The target is a DUF2917 domain-containing protein from Deltaproteobacteria bacterium ADurb.Bin510.

Target sequence: MPEIELKRNQVLRLKPGRYQVHSGCLWLTVRGQDLILEAGASCRLKGPVLAQALSATRLSLRPAPGGLRRLSLRVG

Starting antibody Fv, with heavy (HC) and light (LC) chains each numbered sequentially: VH: QVQLQQSGAELARPGASVKLSCKATGYTFTNYPMQWVKQRPGQGMEWIGAIYPGLGVTRYTQKFKGKATLTADKSSSTAFMQLRSLASEDSAVYYCARRGSIEIPSPFAYWGQGTTLTVSS VL: QAVVTQESALTTSPGETVTLTCRSSTGAVTEGNYANWVQEKPDHLFTGLIGGTSDRLPGVPARFSGSLIGDKAALTITGAQTEDEAIYFCALQFGLSRVFGGGTKLTVL

A model of the two together, with the target as the first chain:
């Protein structure tokens, strides 16, 4: 629905949900892992996650289509 | 098969600098942050920080800001750590490490063999 | 800044069950600290064992399990074997940083 805009190096706690990155790059710290999401990537977050924008980033929370592209990540 | 090959042992004097390397093979280097860890004999390990090679973005534990500089060369798939102003407490084995699969949440699934640094006067 | 504490040494015997613990100076260890366990054998041979508190990495024997016990993360070896003699480190996530414990030297006699 609404887009989230992050400035370079801004850190935000993302709530659970399905996200799509429209532009920019995120470094997620999830379940002890370091995941990089670039423009065009989507993910499903099962729990709250710290995200650092590595560049100016636009992302949105959206309903997940069934069978989302194989690059979609399930993270908790 | 993921392999992390680290540079050989280093001997340095106090006040010098050294640059350690970690060459990655078996995966797309720019898709995964690289971790760096310090281990002193008889002591635990310390997480130094990590670098995302795709954009060169780094994170450091506060203790290592100003001491360590993490860089990466995408063309050679090699991560580097420079240590400056060497002192005896910098004598340690230094490791690079990479995370496992997304479904197994471990940031330290694959390890390099370690590089021993000895700082002696 | 957080300090992560482990037993310095433990001794067990083949076939016994042994539990190693990992405590945080900031309070109880929770699932949000994503406890990670690694094994060090001679000549600096590191092997990841457990991530995300309880998830075994591929190829790790089933006798290794991770959990939260009370306020601590725990690594349990059910039916210890002589090749399990090693140093075991835990690491905990705090925000964007990771902190290792001092390591537990496990002796199997």
């Amino acid at each position: 629905m609404p887009e989230i805009e992050l400035k370079r190096n801004q850190v935000l706690r993302l709530k659970p949900g399905r996200y799509q990155v429209h532009s920019g790059c995120l470094w997620l710290t999830v379940r002890g892992q370091d995941l990089i999401l670039e423009a065009g990537a989507s993910c499903r977050l099962k729990g709250p996650v710290l995200a650092q924008a590595l560049s100016a980033t636009r992302l949105s929370l959206r309903p997940a289509p069934g069978g989302l592209r194989r690059l979609s990540l399930r993270v908790g | 098969q993921v392999q992390l090959q680290q540079s050989g042992a280093e001997l340095a004097r106090p006040g010098a600098s050294v640059k350690l390397s970690c060459k990655a093979t078996g995966y797309t280097f720019t898709n995964y942050p690289m971790q760096w860890v310090k281990q002193r004999p008889g002591q635990g390990m310390e997480w130094i920080g990590a670098i995302y090679p795709g954009l060169g973005v780094t994170r450091y534990t506060q203790k290592f800001k100003g001491k360590a500089t993490l860089t990466a060369d995408k063309s050679s798939s090699t991560a580097f750590m420079q240590l400056r102003s060497l002192a005896s407490e910098d004598s340690a084995v230094y490791y690079c490490a990479r995370r496992g699969s997304i479904e197994i949440p471990s940031p330290f699934a694959y390890w390099g063999q370690g590089t021993t640094l000895t700082v002696s006067s | 800044q957080a300090v992560v504490t482990q037993e310095s040494a433990l001794t067990t015997s083949p076939g016994e069950t042994v539990t190693l613990t990992c405590r945080s100076s900031t309070g109880a260890v929770t699932e949000g600290n994503y406890a990670n366990w690694v094994q060090e054998k001679p000549d600096h041979l590191f092997t990841g064992l457990i991530g995300g508190t309880s998830d075994r990495l591929p190829g790790v024997p089933a006798r290794f399990s991770g959990s939260l016990i009370g306020d601590k993360a725990a690594l349990t070896i059910t039916g210890a074997q002589t090749e399990d003699e090693a140093i075991y480190f835990c690491a905990l996530q705090f925000g964007l940083s990771r902190v290792f414990g001092g390591g537990t030297k496990l002796t199997v006699l």

All structures and changes in binding described here come from a computer model's assessment of predicted interfaces, not from measurements.

The first step is HC Ile102Pro + HC Pro105Tyr + LC Tyr34Lys + LC Asp55Gly. In the starting design, our initial baseline, HC Ile102 rests against target Leu35, HC Pro105 against target Arg31 and Gln33, and LC Tyr34 against target Arg31 and Gly32, while LC Asp55 forms a salt bridge with that arginine. Predicted affinity is lower, and the baseline stays. The model finds no reliable binding pose. Removing an acid and adding a lysine near target Arg31 looks electrostatically poor, though any of the four substitutions could contribute.

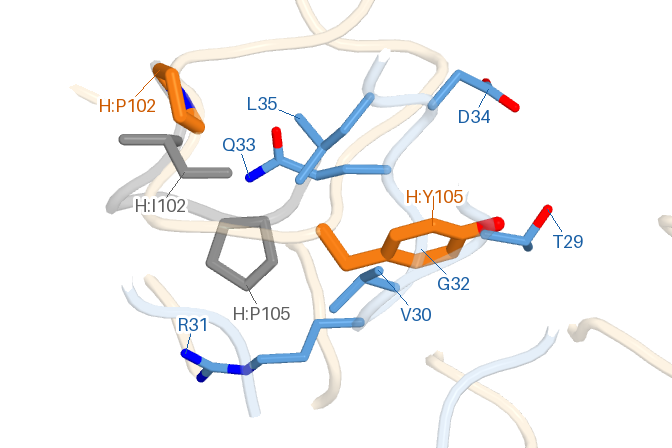
HC Ile102Pro + HC Pro105Tyr near target Arg31, Gln33 and Leu35, with old side chains in gray, new ones in orange and target residues in blue. Throughout, dashed lines are the polar contacts of just the one model drawn; the description keeps to bonds found in a majority of the models.

Next comes HC Ala50Met + HC Val57Ile + HC Ile104Ser. The alanine touches target Trp27, the valine touches target Leu54, and the backbone of HC Ile104 hydrogen-bonds to target Gln33. The combination underperforms in silico and is dropped. Its placement on the target is uncertain, but methionine may need more room than there is beside the tryptophan.

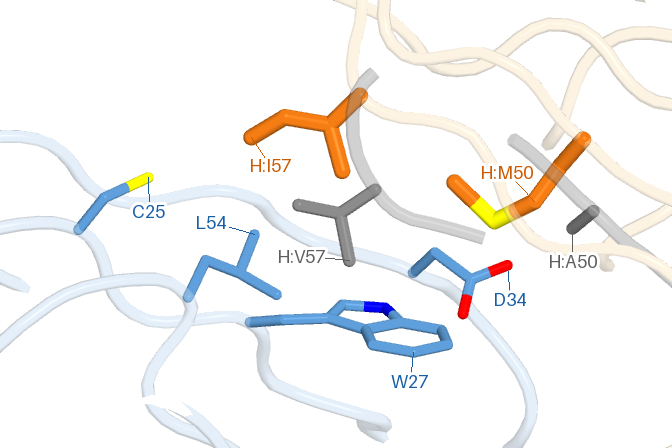
HC Val57Ile + HC Ala50Met beside target Trp27 and Leu54.

HC Pro33Phe changes a single CDR-H1 residue that lies against target Trp27, Asp34 and Ile36. It is computed to be favorable and joins the baseline. Phenylalanine keeps those partners and also reaches target Leu35, so the larger ring probably covers this mostly hydrophobic patch more fully. Its neighbors adjust: HC Leu55 trades target Leu54 for Ile36, and HC Tyr52 loses contact with target Trp27 and Leu54.

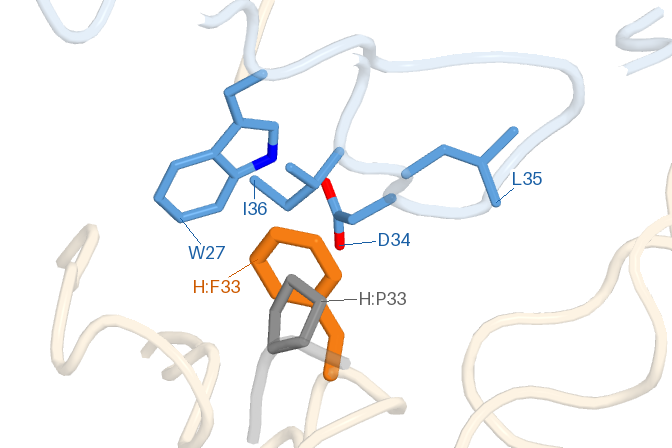
HC Pro33Phe with target Trp27, Asp34, Leu35 and Ile36.

The following step combines HC Arg59Ala + HC Arg99Lys + HC Ser101Asn + HC Pro105Asn. HC Arg59 lies on target Trp27, hydrogen-bonds to target Thr29 and Gln52, and pairs with target Asp34. HC Arg99 bonds to the backbone of that aspartate, the HC Ser101 backbone bonds to target Gln33, and HC Pro105 touches target Arg31. Predicted affinity is much lower, so none is kept. No dependable pose emerges. Alanine cannot reproduce the polar network of HC Arg59, which makes it a plausible, unproven cause.

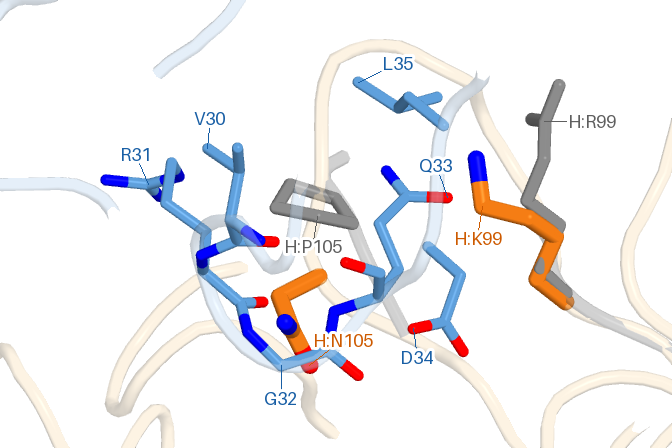
HC Arg99Lys + HC Pro105Asn near target Arg31, Gln33 and Asp34.

In HC Thr58Met + HC Arg59Pro + LC Tyr34Asp, the original threonine only grazes target Trp27, the arginine holds the network just described, and the tyrosine covers target Arg31 and Gly32. This set is computed to be strongly unfavorable and is discarded. The model cannot settle on a complex. Proline would remove the arginine's hydrogen bonds and might distort the local backbone as well.

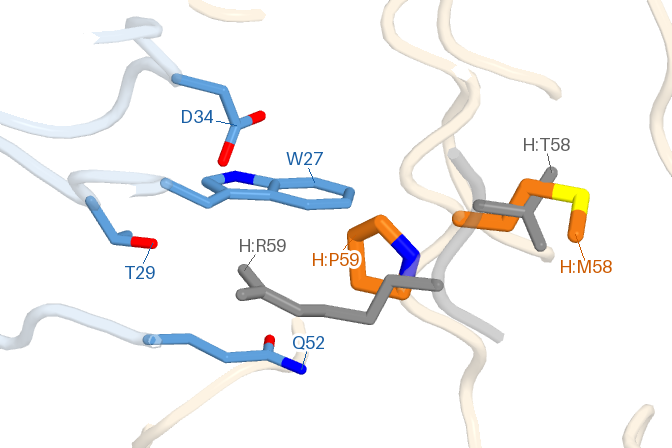
HC Arg59Pro + HC Thr58Met with target Trp27, Thr29, Asp34 and Gln52.

HC Pro105Phe, on its own, replaces the CDR-H3 proline that leans on target Arg31. It underperforms by a wide margin in silico, and proline stays. Although there is no trustworthy pose to inspect, this loss belongs to one substitution. The loop may depend on proline's restricted backbone, the phenyl ring may not fit, or both.

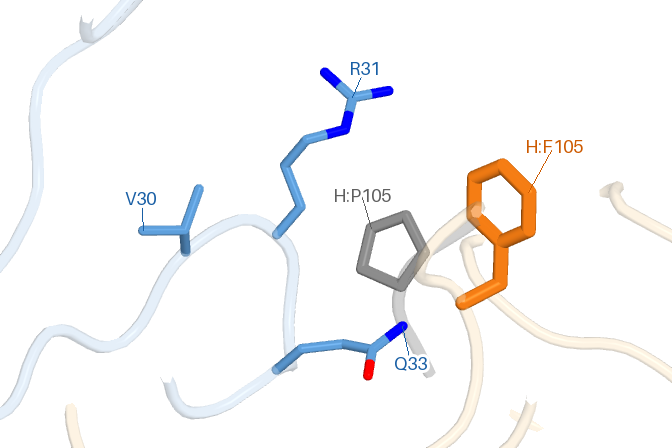
HC Pro105Phe beside target Val30, Arg31 and Gln33.

Then comes HC Tyr52Leu + LC Tyr34Phe + LC Leu96Lys. HC Tyr52 contacts target Ile36, LC Tyr34 contacts target Arg31 and Gly32, and LC Leu96 sits on target Leu50. Predicted affinity falls sharply, leaving the baseline as it is. The new contacts cannot be assigned. One possible cost is a charged lysine placed where two leucines met, but both tyrosines change too.

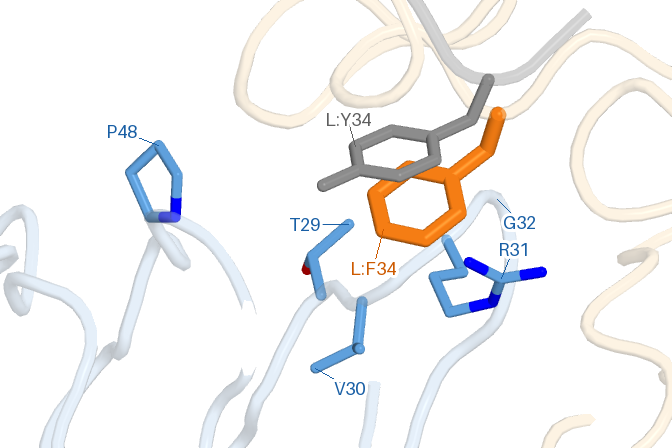
LC Tyr34Phe near target Arg31, Gly32 and Pro48.

HC Phe33Pro + HC Thr58Ser + HC Gly100Tyr + LC Leu57Val restores the original proline in place of the ring covering target Trp27 and Asp34 through Ile36. HC Thr58 and HC Gly100 only brush target Trp27 and Gln33, respectively, and LC Leu57 has no consistent partner. Predicted affinity is about the same, so the baseline keeps HC Phe33.

The proline touches only target Asp34, the serine still brushes target Trp27, and the new tyrosine and valine make no stable target contact. Elsewhere, HC Ile102 gains a backbone hydrogen bond to target Arg31 and contact with target Gln33, and LC Gln93 meets target Gly32. HC Leu55 leaves target Ile36, and the LC Asp55 salt bridge disappears. The gains may offset the losses, suggesting that the ring's value depends on its surroundings.

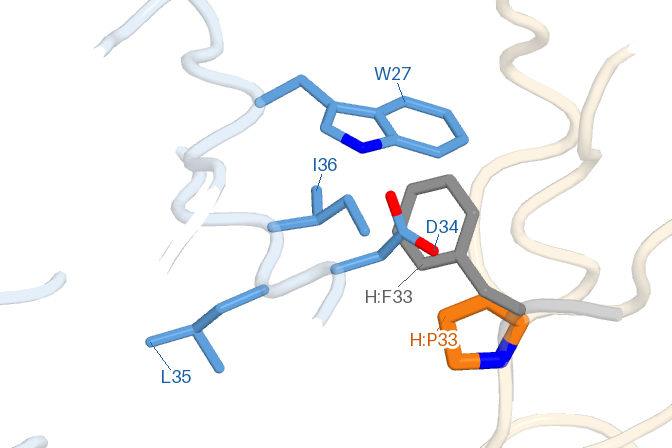
HC Phe33Pro with target Trp27, Asp34, Leu35 and Ile36.

The next step is HC Thr58Tyr + LC Gly95Met + LC Arg98Ile. The threonine and glycine make glancing contact with target Trp27 and Leu50, respectively, while the arginine forms a salt bridge with target Asp34. The result is computed to be highly unfavorable and is not carried forward. With no credible pose the cause is uncertain, but isoleucine would deprive that aspartate of a positive partner.

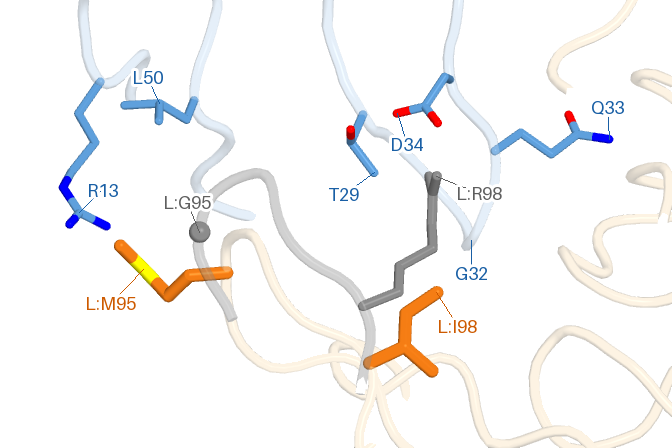
LC Arg98Ile + LC Gly95Met near target Arg13, Asp34 and Leu50.

HC Arg59Leu + HC Ser101Gln + HC Pro105Tyr + HC Pro107Thr alters the arginine spanning target Trp27, Thr29, Asp34 and Gln52, along with CDR-H3 residues that meet target Gln33, Arg31 and Gly32, in that order. It underperforms heavily in silico and is set aside. The binding geometry is unresolved. Leucine could offer nonpolar surface but none of arginine's side-chain hydrogen bonds, and losing two prolines may loosen the loop.

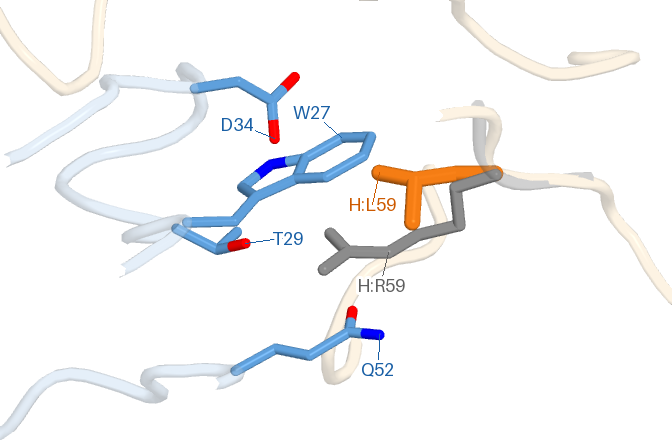
HC Arg59Leu with target Trp27, Thr29, Asp34 and Gln52.

In HC Leu55Tyr + HC Thr58Gly + LC Gly95Glu, the outgoing leucine rests on target Ile36, while the threonine and glycine skim target Trp27 and Leu50, respectively. Predicted affinity is much higher, and all three substitutions enter the baseline.

HC Tyr55 lies against target Cys25, Leu54 and Ser55, and both its backbone and that of HC Gly56 hydrogen-bond to target Arg8. The HC Gly58 backbone bonds to target Gln52. LC Glu95 touches target Leu50 and forms a salt bridge with target Arg13. HC Tyr52 also gains contact with target Leu54 and a hydrogen bond to target Arg74. In exchange, HC Phe33 leaves target Leu35, and HC Gln35 and HC Arg99 lose their bonds to target Asp34. Broader aromatic packing, a more adaptable backbone and a new charge pair could each help, but their shares cannot be separated.

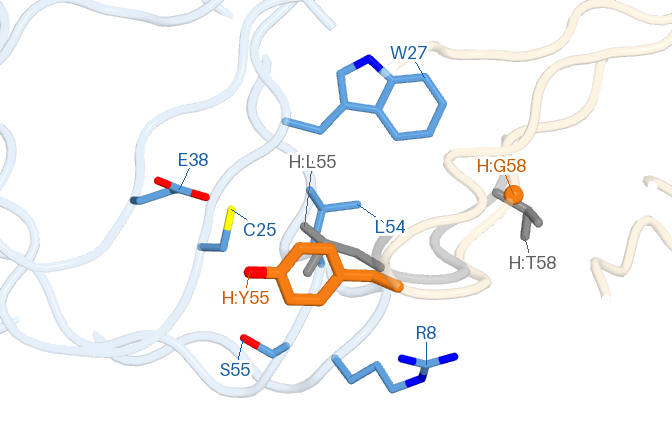
HC Leu55Tyr + HC Thr58Gly near target Arg8, Cys25, Trp27, Leu54 and Ser55.

HC Phe33Met swaps the ring, which now contacts target Trp27, Asp34, Ile36 and Gly76, for a flexible chain. It is computed to be unfavorable, so phenylalanine remains. Methionine makes a backbone hydrogen bond with target Gly76 but misses target Ile36. HC Arg59 gains a bond to the backbone of target Trp27, while HC Ala50 loses contact with that residue and HC Pro105 with target Gln33. The ring seems to fill this patch better, since neither methionine here nor the restored proline earlier reaches target Ile36.

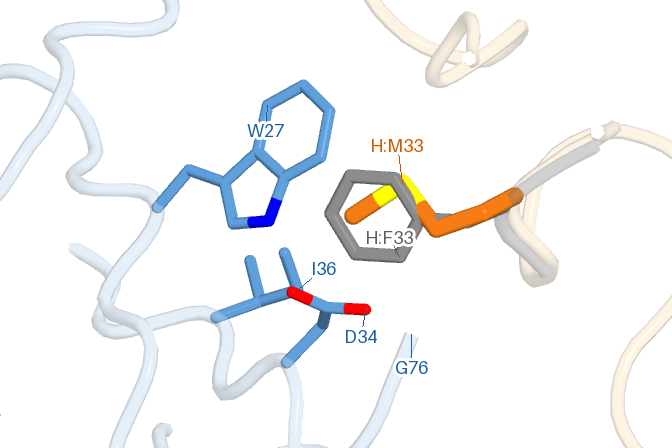
HC Phe33Met with target Trp27, Asp34, Ile36 and Gly76.

HC Phe33Tyr + HC Ala50Gly + HC Pro105Asn + LC Tyr34Trp changes that same ring, the alanine on target Trp27, the proline now on target Gly32 and Gln33, and the tyrosine on target Arg31 and Gly32. Predicted affinity is far lower, and the baseline holds. The model offers no firm pose to explain why. Still, every variant lacking HC Pro105 has lost ground, whether the replacement is aromatic or small and polar, which hints that proline itself matters.

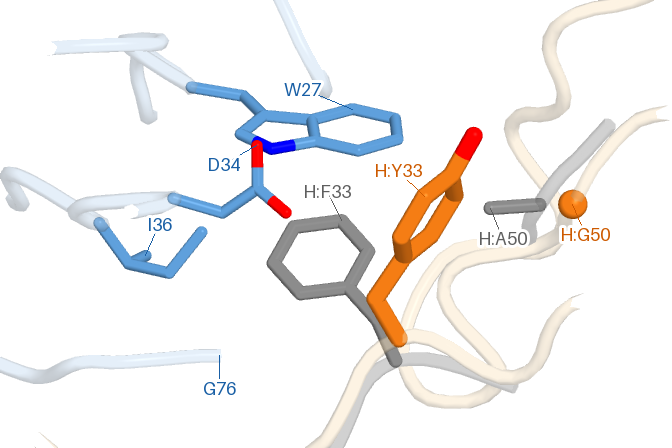
HC Phe33Tyr + HC Ala50Gly beside target Trp27, Asp34, Ile36 and Gly76.

Another step brings HC Asn31His + HC Tyr52His + LC Thr30Gly + LC Ser97Gly. HC Asn31 lightly touches target Arg74, Val75 and Gly76, while HC Tyr52 contacts target Ile36 and Leu54 and hydrogen-bonds to target Arg74. Neither LC residue has a regular target partner. The variant outperforms in silico and becomes the baseline.

HC His52 retains only target Leu54, HC His31 stays peripheral, and the glycines make no lasting target contact. These local contacts do not explain the gain. It may be indirect, as HC Gln35 recovers its hydrogen bond to target Asp34 and HC Val57 picks up target Asn9 and Gln52.

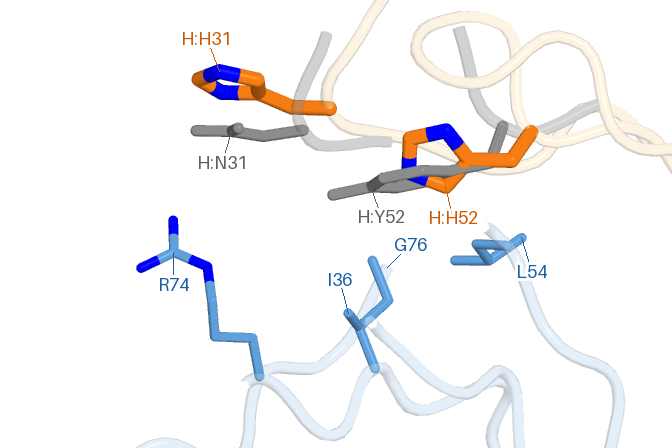
HC Tyr52His + HC Asn31His near target Ile36, Leu54, Arg74 and Gly76.

In HC Arg59Ser + LC Tyr34Ser + LC Arg98Phe, the HC arginine starts out hydrogen-bonded to target Thr29, Gln52 and the Trp27 backbone. LC Tyr34 covers target Arg31 and Gly32, and LC Arg98 pairs with target Asp34. The step is computed to be very unfavorable and is rejected.

The binder shifts on the target. HC Ser59 merely touches target Trp27, LC Ser34 bonds to the backbone of target Arg31 and Gly32, and LC Phe98 finds no stable partner. New hydrogen bonds link HC Tyr55 to target Glu38 and HC Arg99 to target Thr29, but HC Gln35 releases target Asp34 and HC Ala50 leaves target Trp27. The new interactions probably cannot replace those the two arginines supplied.

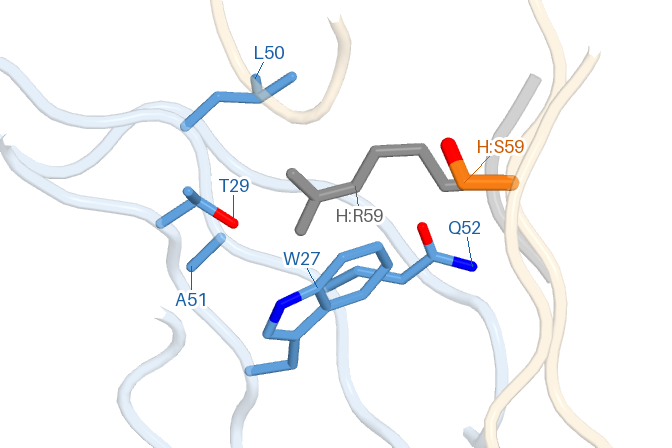
HC Arg59Ser with target Trp27, Thr29 and Gln52.

The best design overall carries HC Asn31His + HC Pro33Phe + HC Tyr52His + HC Leu55Tyr + HC Thr58Gly + LC Thr30Gly + LC Gly95Glu + LC Ser97Gly. Its predicted affinity is far higher than that of the start, and its interface is modeled with confidence.

Its sequence is: VH: QVQLQQSGAELARPGASVKLSCKATGYTFTHYFMQWVKQRPGQGMEWIGAIHPGYGVGRYTQKFKGKATLTADKSSSTAFMQLRSLASEDSAVYYCARRGSIEIPSPFAYWGQGTTLTVSS VL: QAVVTQESALTTSPGETVTLTCRSSTGAVGEGNYANWVQEKPDHLFTGLIGGTSDRLPGVPARFSGSLIGDKAALTITGAQTEDEAIYFCALQFELGRVFGGGTKLTVL

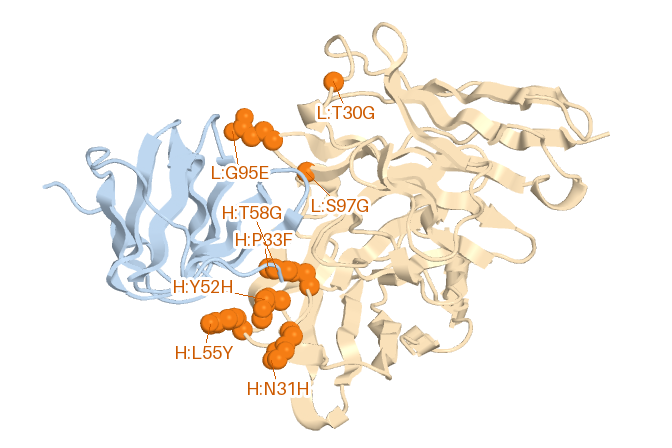
The whole final complex, with the target in pale blue, the binder in pale orange and side chains that differ from the start as orange spheres.

For this target, the predictions favor close packing around its Trp27, Ile36 and Leu54. That means phenylalanine at HC 33, the only gain traced to a single substitution, supported by a small alanine at HC 50, histidine at HC 52, tyrosine at HC 55 and valine at HC 57. Glycines at HC 56 and HC 58 add backbone hydrogen bonds to target Arg8 and Gln52.

Around that patch, they favor matched polar partners: arginine at HC 59 for target Thr29 and Gln52, arginine at LC 98 and glutamine at HC 35 for target Asp34, and glutamate at LC 95 for target Arg13. HC Arg99 holds the backbone of target Val75 and Gly76, while proline at HC 105 and tyrosine at LC 34 cover target Arg31 through Gln33.

The clearest things to avoid are phenylalanine at HC 105 and methionine at HC 33, each computed to be unfavorable alone. Every step that replaces HC Ala50, HC Arg59, LC Tyr34 or LC Arg98 also lowers predicted affinity, so the predictions favor keeping them, though that evidence comes entirely from combined substitutions.